Nanobody design against a bacterial DUF3291 domain-containing protein

The starting design was a 121-residue nanobody (VHH) that could not be placed reliably on its target, a bacterial DUF3291 domain-containing protein. All structures and binding outcomes here were predicted by computation, and none came from an assay.

Target sequence: MADHHLAQLNVARLRAPLDSPVLADFVALLPEVNALAESSPGYVWRLQDESGDATALRPFGADLIVNLTVWESPESLRGFVYRTAHLEPMRRRREWFVPLDQPHLVLWWIPAGHVPDLAEAADRLERLRRNGPSGEAFTLREPHPAPGALAA

Starting nanobody: DVQLVESGGGLVQPGGSLRLSCAASGFTFSLIAMGWFRQAPGKEREFIGSIFVESGETFYAVSEKGRFTISRDNSKNTLYLQMNSLRPEDTAVYYCAATNSDSIWSFFDYWGQGTLVTVSS

The two are predicted to dock like this:
Amino acid sequence: MADHHLAQLNVARLRAPLDSPVLADFVALLPEVNALAESSPGYVWRLQDESGDATALRPFGADLIVNLTVWESPESLRGFVYRTAHLEPMRRRREWFVPLDQPHLVLWWIPAGHVPDLAEAADRLERLRRNGPSGEAFTLREPHPAPGALAA
Amino acid sequence: DVQLVESGGGLVQPGGSLRLSCAASGFTFSLIAMGWFRQAPGKEREFIGSIFVESGETFYAVSEKGRFTISRDNSKNTLYLQMNSLRPEDTAVYYCAATNSDSIWSFFDYWGQGTLVTVSS
């Protein structure tokens, strides 16, 4: 039984309003992607409102959407990412999102059973942007072990 | 942009071996991971395995355990897939894929055109 779970915040800048034709195919994919996450090994939780996703939540500005999820491990999160890779519209994400110069995905460990909120997530993203990857805020390419894993 | 070109496909007898190559060119300095997929006629694209560019760590789909090996030559920006003990059900077009993004909405961005592997008597 793991003492910690992995939290993930991803932020993306939209090329157009979410209700525009430009984003229609992205919006149409959301239920399938969210269902895939929920059925993936090691899935714990995702942020959603009554619509079933988080796209109405704009803590970083009107053109920035968020995805906040919790996973049992970095391997579980990677497994989900690889499962989405076979979806046909993979190349089309450039049609939907503006490339960004700063880190827009942050990972951090939380106690098992803790449910993160957007204030906590925003703080972790700011730490990553300011200080680079560390045990408190890191990335998929530079993962860090859970607290206490090396001491055990 | 990054361009991926697969090679090494062809006809091989059951039980044989084949090594596929994927040459990456263009703005490759930012690549985070590369991987192999395959697609048999009339079937969905199937993940085989991947490698992180910096660490060299590999991850394989369970179904291909022990028969396939992924490696990468960093100096040539070339990804390899060594396939052993080939079976007729391994017949497919094999695709190289890569990503330069650390975002869950940045799925594998770059794909090669594929190389056909036929395993037949």
């Amino acid at each position: 039984m793991a003492d910690h779970h992995l939290a993930q915040l991803n932020v993306a800048r939209l090329r157009a309003p979410l209700d525009s034709p430009v984003l229609a195919d992205f919006v149409a994919l959301l239920p399938e992607v969210n269902a895939l996450a929920e059925s993936s090994p090691g899935y714990v939780w995702r942020l959603q409102d009554e619509s079933g996703d988080a796209t109405a939540l704009r803590p970083f500005g009107a053109d920035l959407i968020v995805n906040l999820t919790v996973w049992e491990s970095p391997e579980s999160l990677r497994g989900f990412v690889y499962r989405t890779a076979h979806l046909e519209p993979m190349r089309r994400r450039r049609e939907w999102f503006v490339p960004l110069d700063q880190p827009h995905l942050v990972l951090w460990w939380i106690p098992a059973g803790h449910v993160p909120d957007l204030a906590e997530a925003a703080d972790r993203l700011e730490r990553l942007r300011r200080n680079g990857p560390s045990g408190e805020a890191f990335t998929l390419r530079e993962p860090h072990p859970a607290p206490g894993a090396l001491a055990a | 942009d990054v361009q991926l070109v697969e090679s090494g496909g062809g006809l091989v007898q059951p039980g044989g071996s084949l090594r596929l190559s994927c040459a990456a060119s263009g703005f490759t300095f930012s690549l985070i991971a590369m991987g192999w997929f395959r697609q048999a006629p009339g079937k969905e694209r199937e993940f085989i395995g991947s490698i992180f560019v910096e660490s060299g760590e590999t991850f394989y789909a369970v179904s291909e355990k022990g028969r396939f090996t992924i490696s990468r030559d960093n100096s040539k920006n070339t990804l390899y897939l060594q396939m052993n003990s080939l079976r007729p059900e391994d017949t497919a077009v094999y695709y190289c894929a890569a990503t330069n993004s650390d975002s869950i909405w940045s799925f594998f961005d770059y794909w090669g055109q594929g190389t056909l592997v036929t395993v037949s008597s």

Residues are numbered sequentially along each chain, not by an antibody scheme. Every swap was made in the nanobody, and each mutant was built on and compared with the current lead, initially the starting design.

1. S50R and F52L put a positive charge into CDR2 and replaced an aromatic ring with leucine. Neither old residue had assignable contacts. The short version for this pair: predicted binding was worse. The mutant's position on the target was also uncertain, so no contact explained the result, and the starting design stayed.

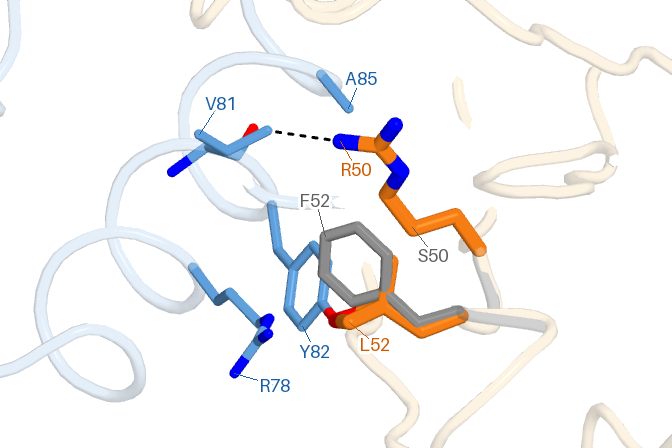
S50R and F52L near target R78, V81, Y82 and A85, with the old binder overlaid on the new pose, old side chains gray, new ones orange and target residues blue. These views use one predicted model apiece and draw its polar contacts as dashes; a bond that most other predictions lack is treated as absent in the text.

2. D102Y and F107M replaced an acid and an aromatic residue in CDR3, both without known partners. When they were modeled, the complex with the target was destabilized. No dependable binding mode emerged, the effects of the two swaps could not be separated, and both were dropped.

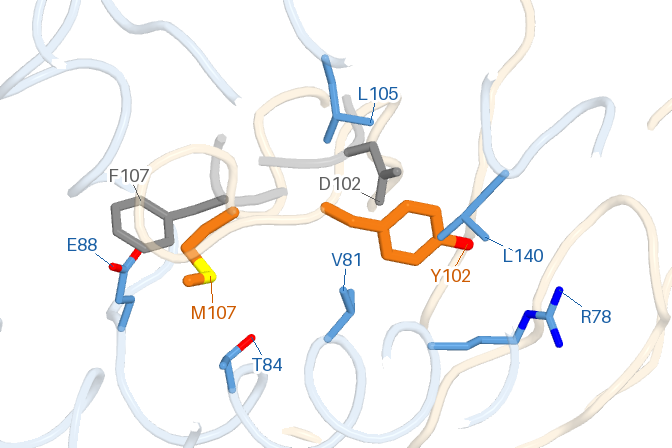
D102Y and F107M near target R78, V81, T84 and L140, with the old binder overlaid on the new pose.

3. F107K and D109E exchanged a CDR3 ring for a positive charge and lengthened a nearby acid. The old residues' contacts were unknown. Note on this pair: predicted binding went down. With the mutant's placement unresolved, the cause stayed open, and neither swap was kept.

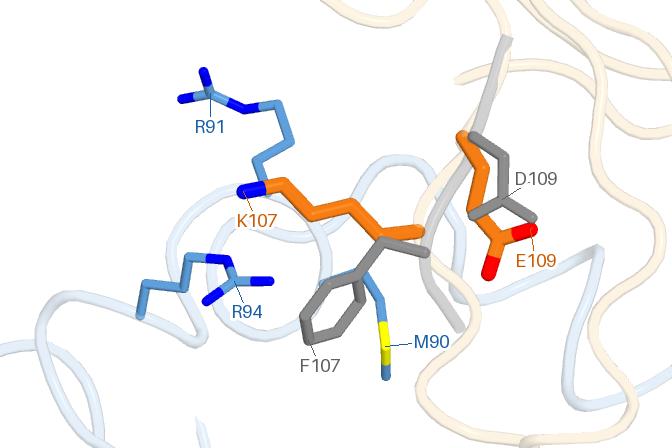
F107K and D109E near target M90, R91 and R94, with the old binder overlaid on the new pose.

4. D102Y was tried alone, replacing a CDR3 aspartate whose partners were still undefined. Once this mutant was considered, binding was expected to decrease relative to the current lead. It gave no trustworthy pose and was set aside, but it showed that tyrosine here was unfavorable even without F107M.

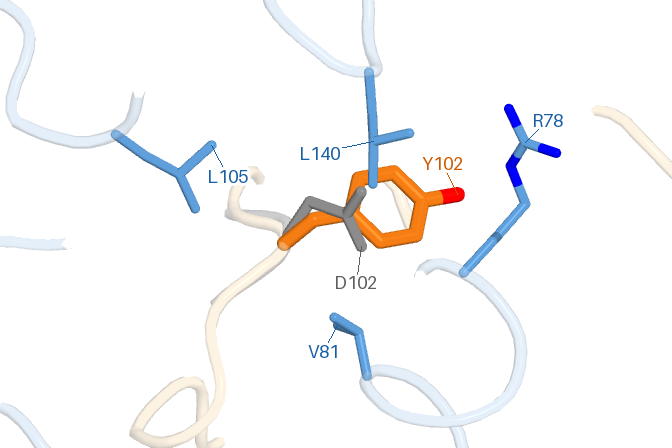
D102Y near target R78, V81, L105 and L140, with the old binder overlaid on the new pose.

5. I32W in CDR1 and S103H in CDR3 added rings at positions with no established contacts. The short version for these swaps: binding was predicted to weaken. The nanobody again lacked a well-defined position, which left no structural explanation, and the starting design remained the current lead.

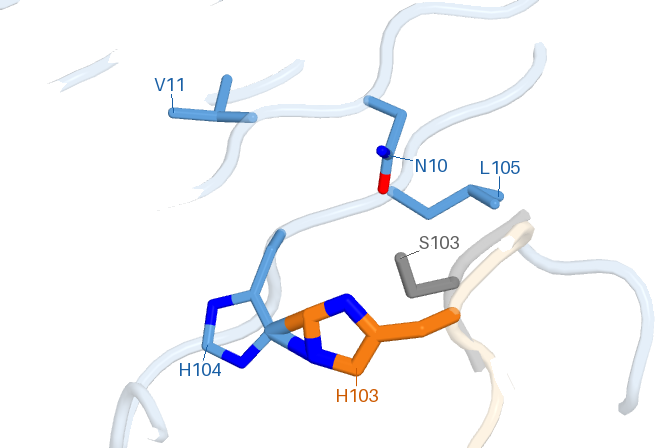
S103H near target N10, V11, H104 and L105.

6. S103N and F108V introduced an amide and shrank a hydrophobic side chain in CDR3. What the old residues touched was uncertain. When the pair was modeled, the complex became less stable. Its geometry was too doubtful to show why, and both swaps were discarded.

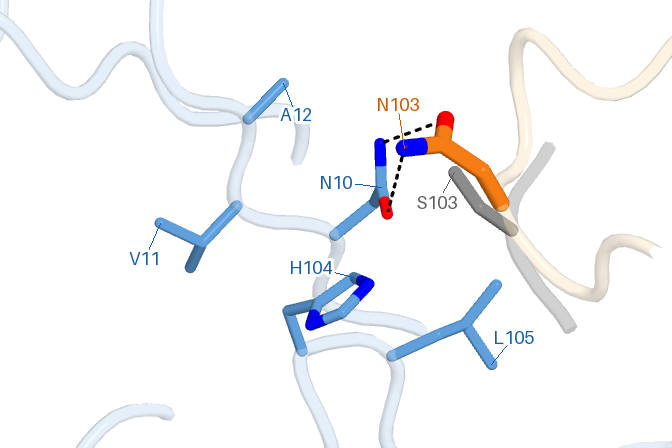
S103N near target N10, V11, A12, H104 and L105.

7. S106L replaced a small polar CDR3 residue, with no assignable partner, by a larger hydrophobic one. Note on S106L: predicted binding went up. The nanobody now took a well-defined pose, with L106 against V81 on a target helix. Leucine probably supplied a nonpolar anchor that serine could not. This mutant became the current lead.

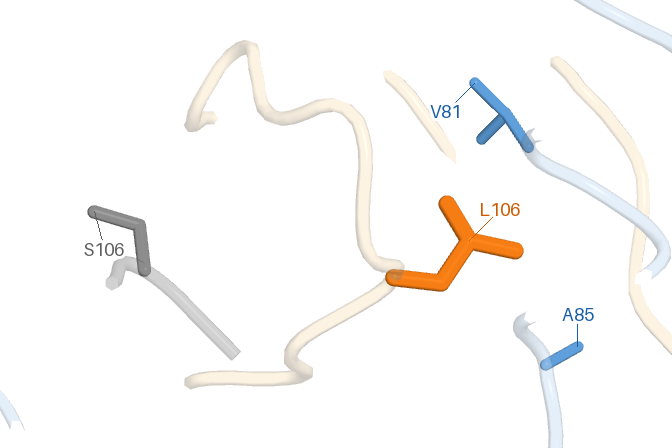
S106L near target V81 and A85, with the old binder overlaid on the new pose.

8. S103K lengthened and charged a CDR3 serine that only grazed target N10, V81, L105 and L140. With this swap in place, binding was expected to fall below that of the current lead. The pose became uncertain again, and the swap was dropped. A positive charge may have been unwelcome near target R93, though there were no reliable contacts to confirm this.

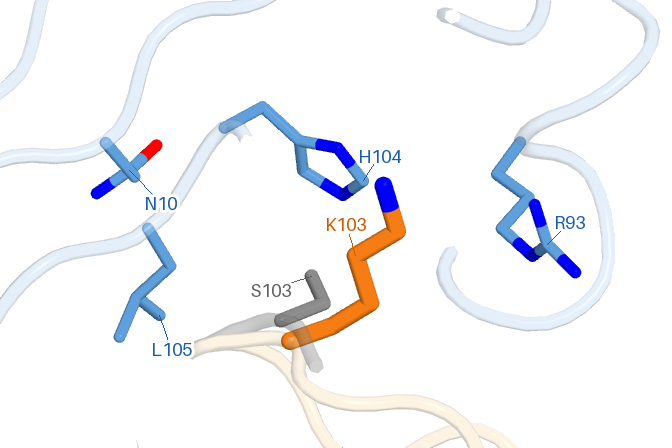
S103K near target N10, R93, H104 and L105.

9. F52E put an acid in place of a CDR2 ring that rested against target R78 and Y82. The short version for F52E: no real change in predicted binding. E52 formed a salt bridge with R78 and still touched Y82. The new charge pair plausibly just offset the lost ring packing and the cost of taking a carboxylate out of water. The current lead kept F52.

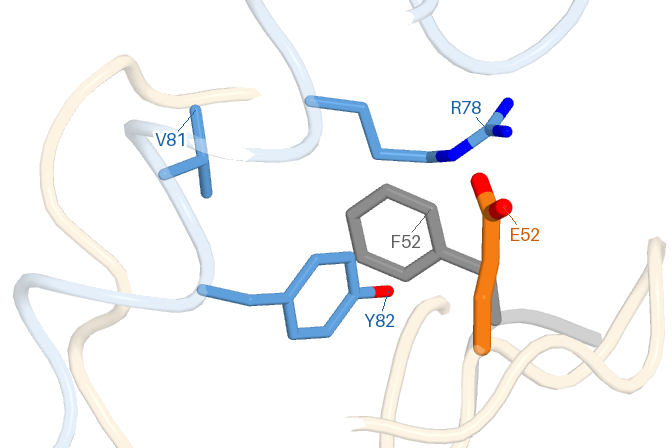
F52E near target R78, V81 and Y82.

10. S55A and S103Y replaced a CDR2 serine with no lasting contact and the CDR3 serine that brushed target N10, V81, L105 and L140. When they were modeled, the complex was greatly stabilized. A55 met target R78, and Y103 lay against target R93 and H104. Framework F47 gained contact with target Y82 as binder F52 lost it, and binder E54 reached target R141 and E142. A methyl group and a ring probably filled space the serines had left open, though neither could be credited alone. Both swaps joined the current lead.

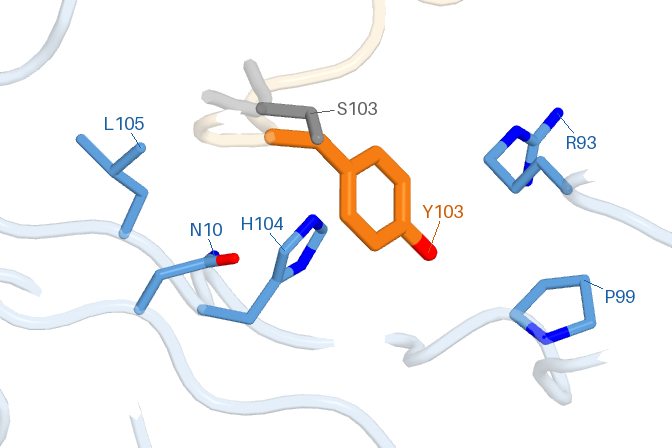
S103Y near target N10, R93, P99, H104 and L105.

11. S101R enlarged a CDR3 serine in glancing contact with target R93. Note on S101R: computed binding went down. R101 hydrogen-bonded to the backbone of target L100, and binder F52 and E57 gained contacts with target Y82. However, binder F47, F52 and E54 lost their packing against target Y82, V81 and R141, respectively. That rearrangement, perhaps with repulsion from R93, apparently outweighed the new bonds. S101 stayed.

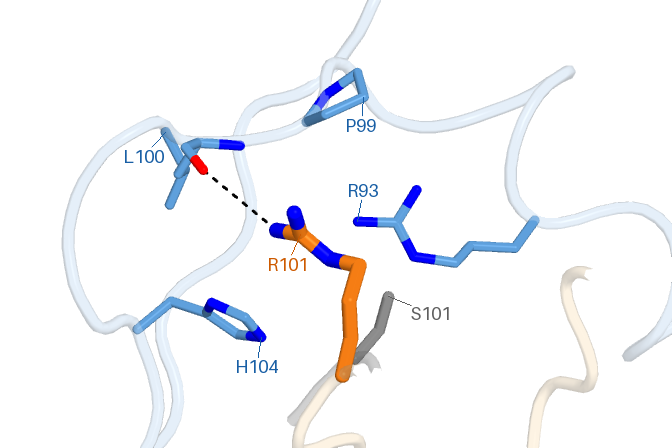
S101R near target R93, P99, L100 and H104.

12. A55G and Y103S removed the methyl group touching target R78 and the ring touching target R93 and H104. Once this mutant was considered, binding was expected to decrease relative to the current lead. G55 had no persistent partner, S103 only skimmed the target, and binder E54 left target R141 and E142. New contacts, including a hydrogen bond from binder S101 to R93, seemingly could not replace the lost packing. A55 and Y103 were retained.

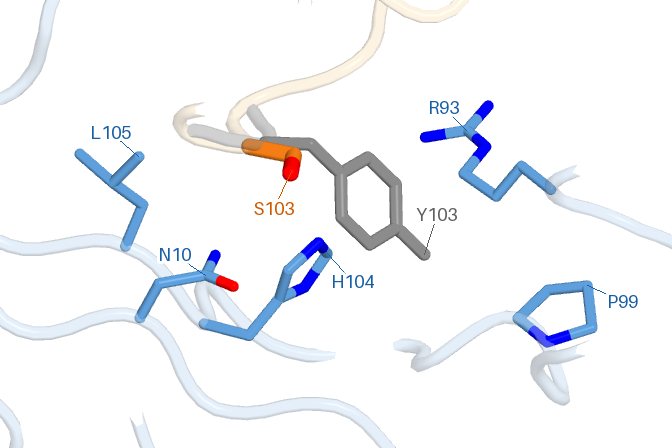
Y103S near target N10, R93, P99, H104 and L105.

13. A55K placed a long, positive side chain where the CDR2 alanine sat against target R78. The short version for A55K: predicted binding was much worse. K55 found no steady partner, binder E54 lost target E142, and contacts with target Y82 shifted from binder F47 and Y60 to F52 and L106. Lysine was probably too large for the spot or repelled by R78, and it was not kept.

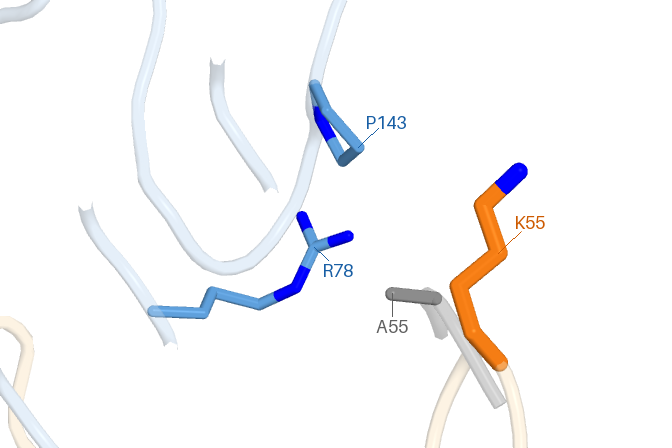
A55K near target R78 and P143.

14. D102K and F107L reversed a charge and removed a ring in CDR3. D102 had touched target L105 and T139, hydrogen-bonded to the backbone of target L140, and used its own backbone to bond to target H104. F107 had rested on target M90 and R93. When the pair was modeled, the complex was severely destabilized. No reliable pose remained, possibly because lysine disrupted the network around D102, though the lost ring may also have mattered. Both swaps were rejected.

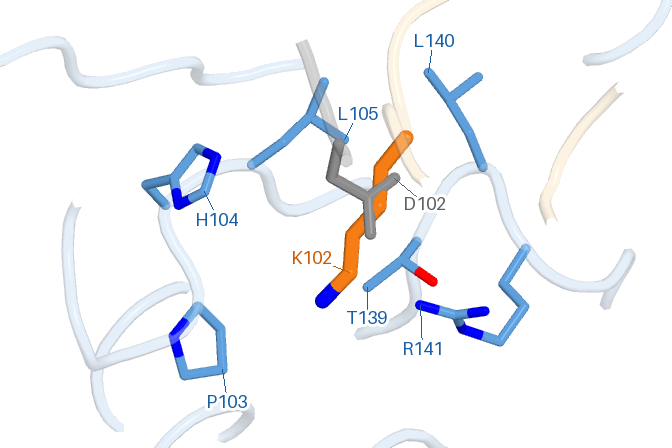
D102K near target H104, L105, T139, L140 and R141, with the mutant overlaid on the earlier design's pose.

15. E57Q and F107Y neutralized a CDR2 acid that formed a salt bridge with target R78 and added a hydroxyl to the CDR3 ring on target M90 and R93. Note on this pair: predicted binding went up sharply. Q57 hydrogen-bonded to R78 and to the backbone of target E75, which it also packed against. Y107 kept the old contacts and added target R91, while binder F29 and L106 gained target R141 and Y82, respectively. An amide can donate a hydrogen bond to a backbone carbonyl, as a carboxylate cannot. That may have helped, as may tyrosine's longer reach, but their shares were not separated. Both swaps entered the current lead.

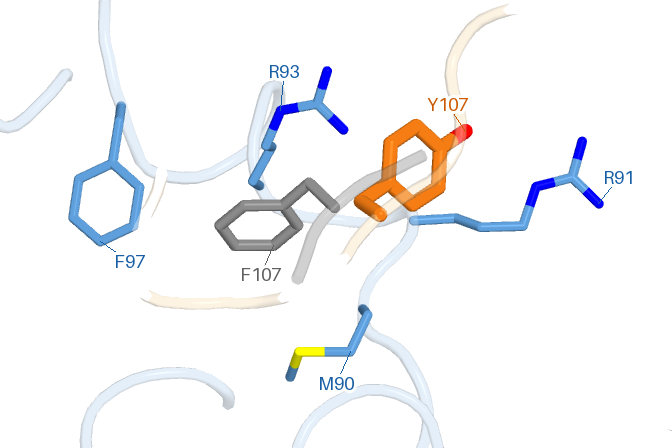
F107Y near target M90, R91, R93 and F97.

16. A55Q and I104L enlarged the alanine beside target R78 and reshaped a CDR3 isoleucine nestled among target Q8, N10, F80 and L105. With both in place, binding was expected to fall far below that of the current lead. Q55 kept R78 and added target P143, but L104 lost N10. Binder I32 also lost target L140, and binder E54 lost target R141 and E142. Extra bulk at 55, altered branching at 104, or both may have loosened the fit. Neither swap was kept.

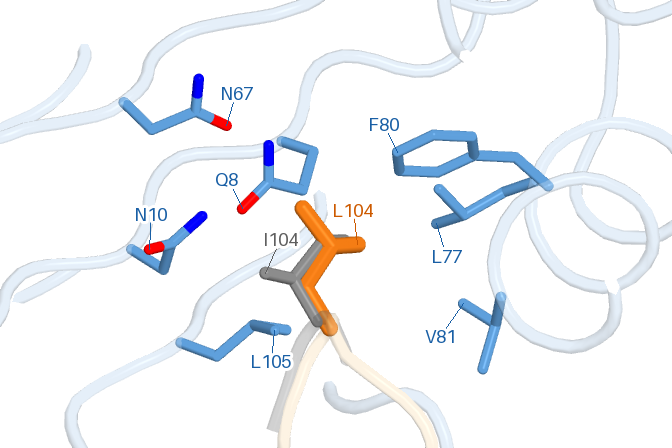
I104L near target Q8, N10, F80 and L105.

17. Q57E and L106S restored two starting residues. Q57 had bonded to target E75 and R78, while L106 had lain against target V81, Y82 and A85, its backbone bonded to target T84. The short version for this reversal: predicted binding was far weaker. E57 regained the salt bridge with R78, but S106 merely brushed target R93, and framework A61 lost its backbone bond to Y82. This fitted an anchoring role for leucine, although Q57E may have shared the blame. The current lead was unchanged.

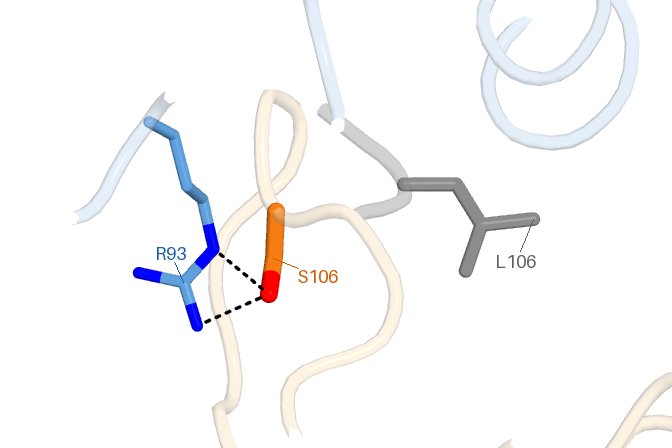
L106S near target R93, with the old binder overlaid on the new pose.

18. D102T and W105G replaced the CDR3 aspartate contacting target H104, T139 and L140 and the tryptophan lodged among target F26, L29, V33, T84 and M90. When they were modeled, the complex was strongly destabilized. T102 only grazed target L105 and L140, and G105 offered just a backbone hydrogen bond to T84. CDR1 contacts with target L140 and R141 were disturbed too. Emptying a hydrophobic pocket and losing the aspartate's bonds were both plausible causes, and both swaps were dropped.

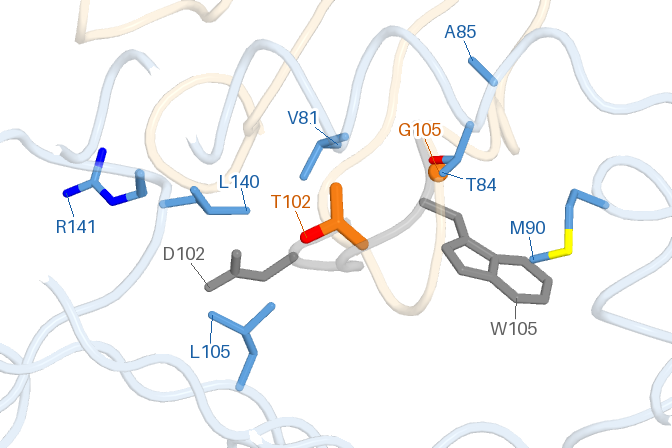
W105G and D102T near target T84, M90, L105, L140 and R141.

The best design overall was mutant 15, which carried S55A, E57Q, S103Y, S106L and F107Y. It was predicted to bind far better than the starting design, with a well-defined interface.

Final nanobody: DVQLVESGGGLVQPGGSLRLSCAASGFTFSLIAMGWFRQAPGKEREFIGSIFVEAGQTFYAVSEKGRFTISRDNSKNTLYLQMNSLRPEDTAVYYCAATNSDYIWLYFDYWGQGTLVTVSS

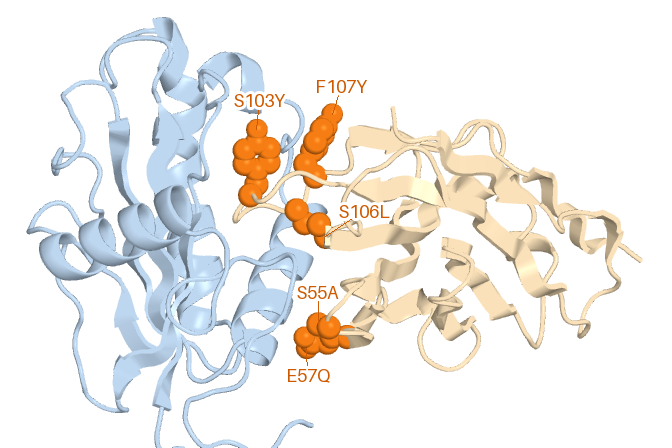
The whole final complex, with the target pale blue, the binder pale orange and side chains that differ from the start as orange spheres.

The predictions favored an interface centered on a hydrophobic and aromatic stretch of CDR3. Leucine at 106, against the target's V81, Y82 and A85, was the only improvement isolated by a single swap. Beside it, binder W105 occupied the patch around target F26, L29, V33 and M90, and binder I104 fitted against target F80 and nearby strands. Tyrosines at 103 and 107 both met target R93, which also formed a salt bridge with binder D109, while aspartate at 102 linked the loop to target H104 and L140. Support for these other residues came from modeled contacts and mostly paired swaps.

In CDR2, the predictions favored a small alanine at 55 and, together with Y107, a hydrogen-bonding glutamine at 57, both beside target R78. Salt bridges to that arginine brought no evident advantage. Binder F47, S50, F59 and the backbone of Y60 and A61 gathered around target Y82, while CDR1, E54 and N100 held the target loop around R141.

The predictions argued against positive side chains at 55, 101 and 103, each unfavorable alone. Mutants that replaced D102, reshaped I104 or cut back Y103, W105 or L106 also fared worse. The favored binder filled the target's nonpolar surfaces closely and added polar contacts without displacing that packing.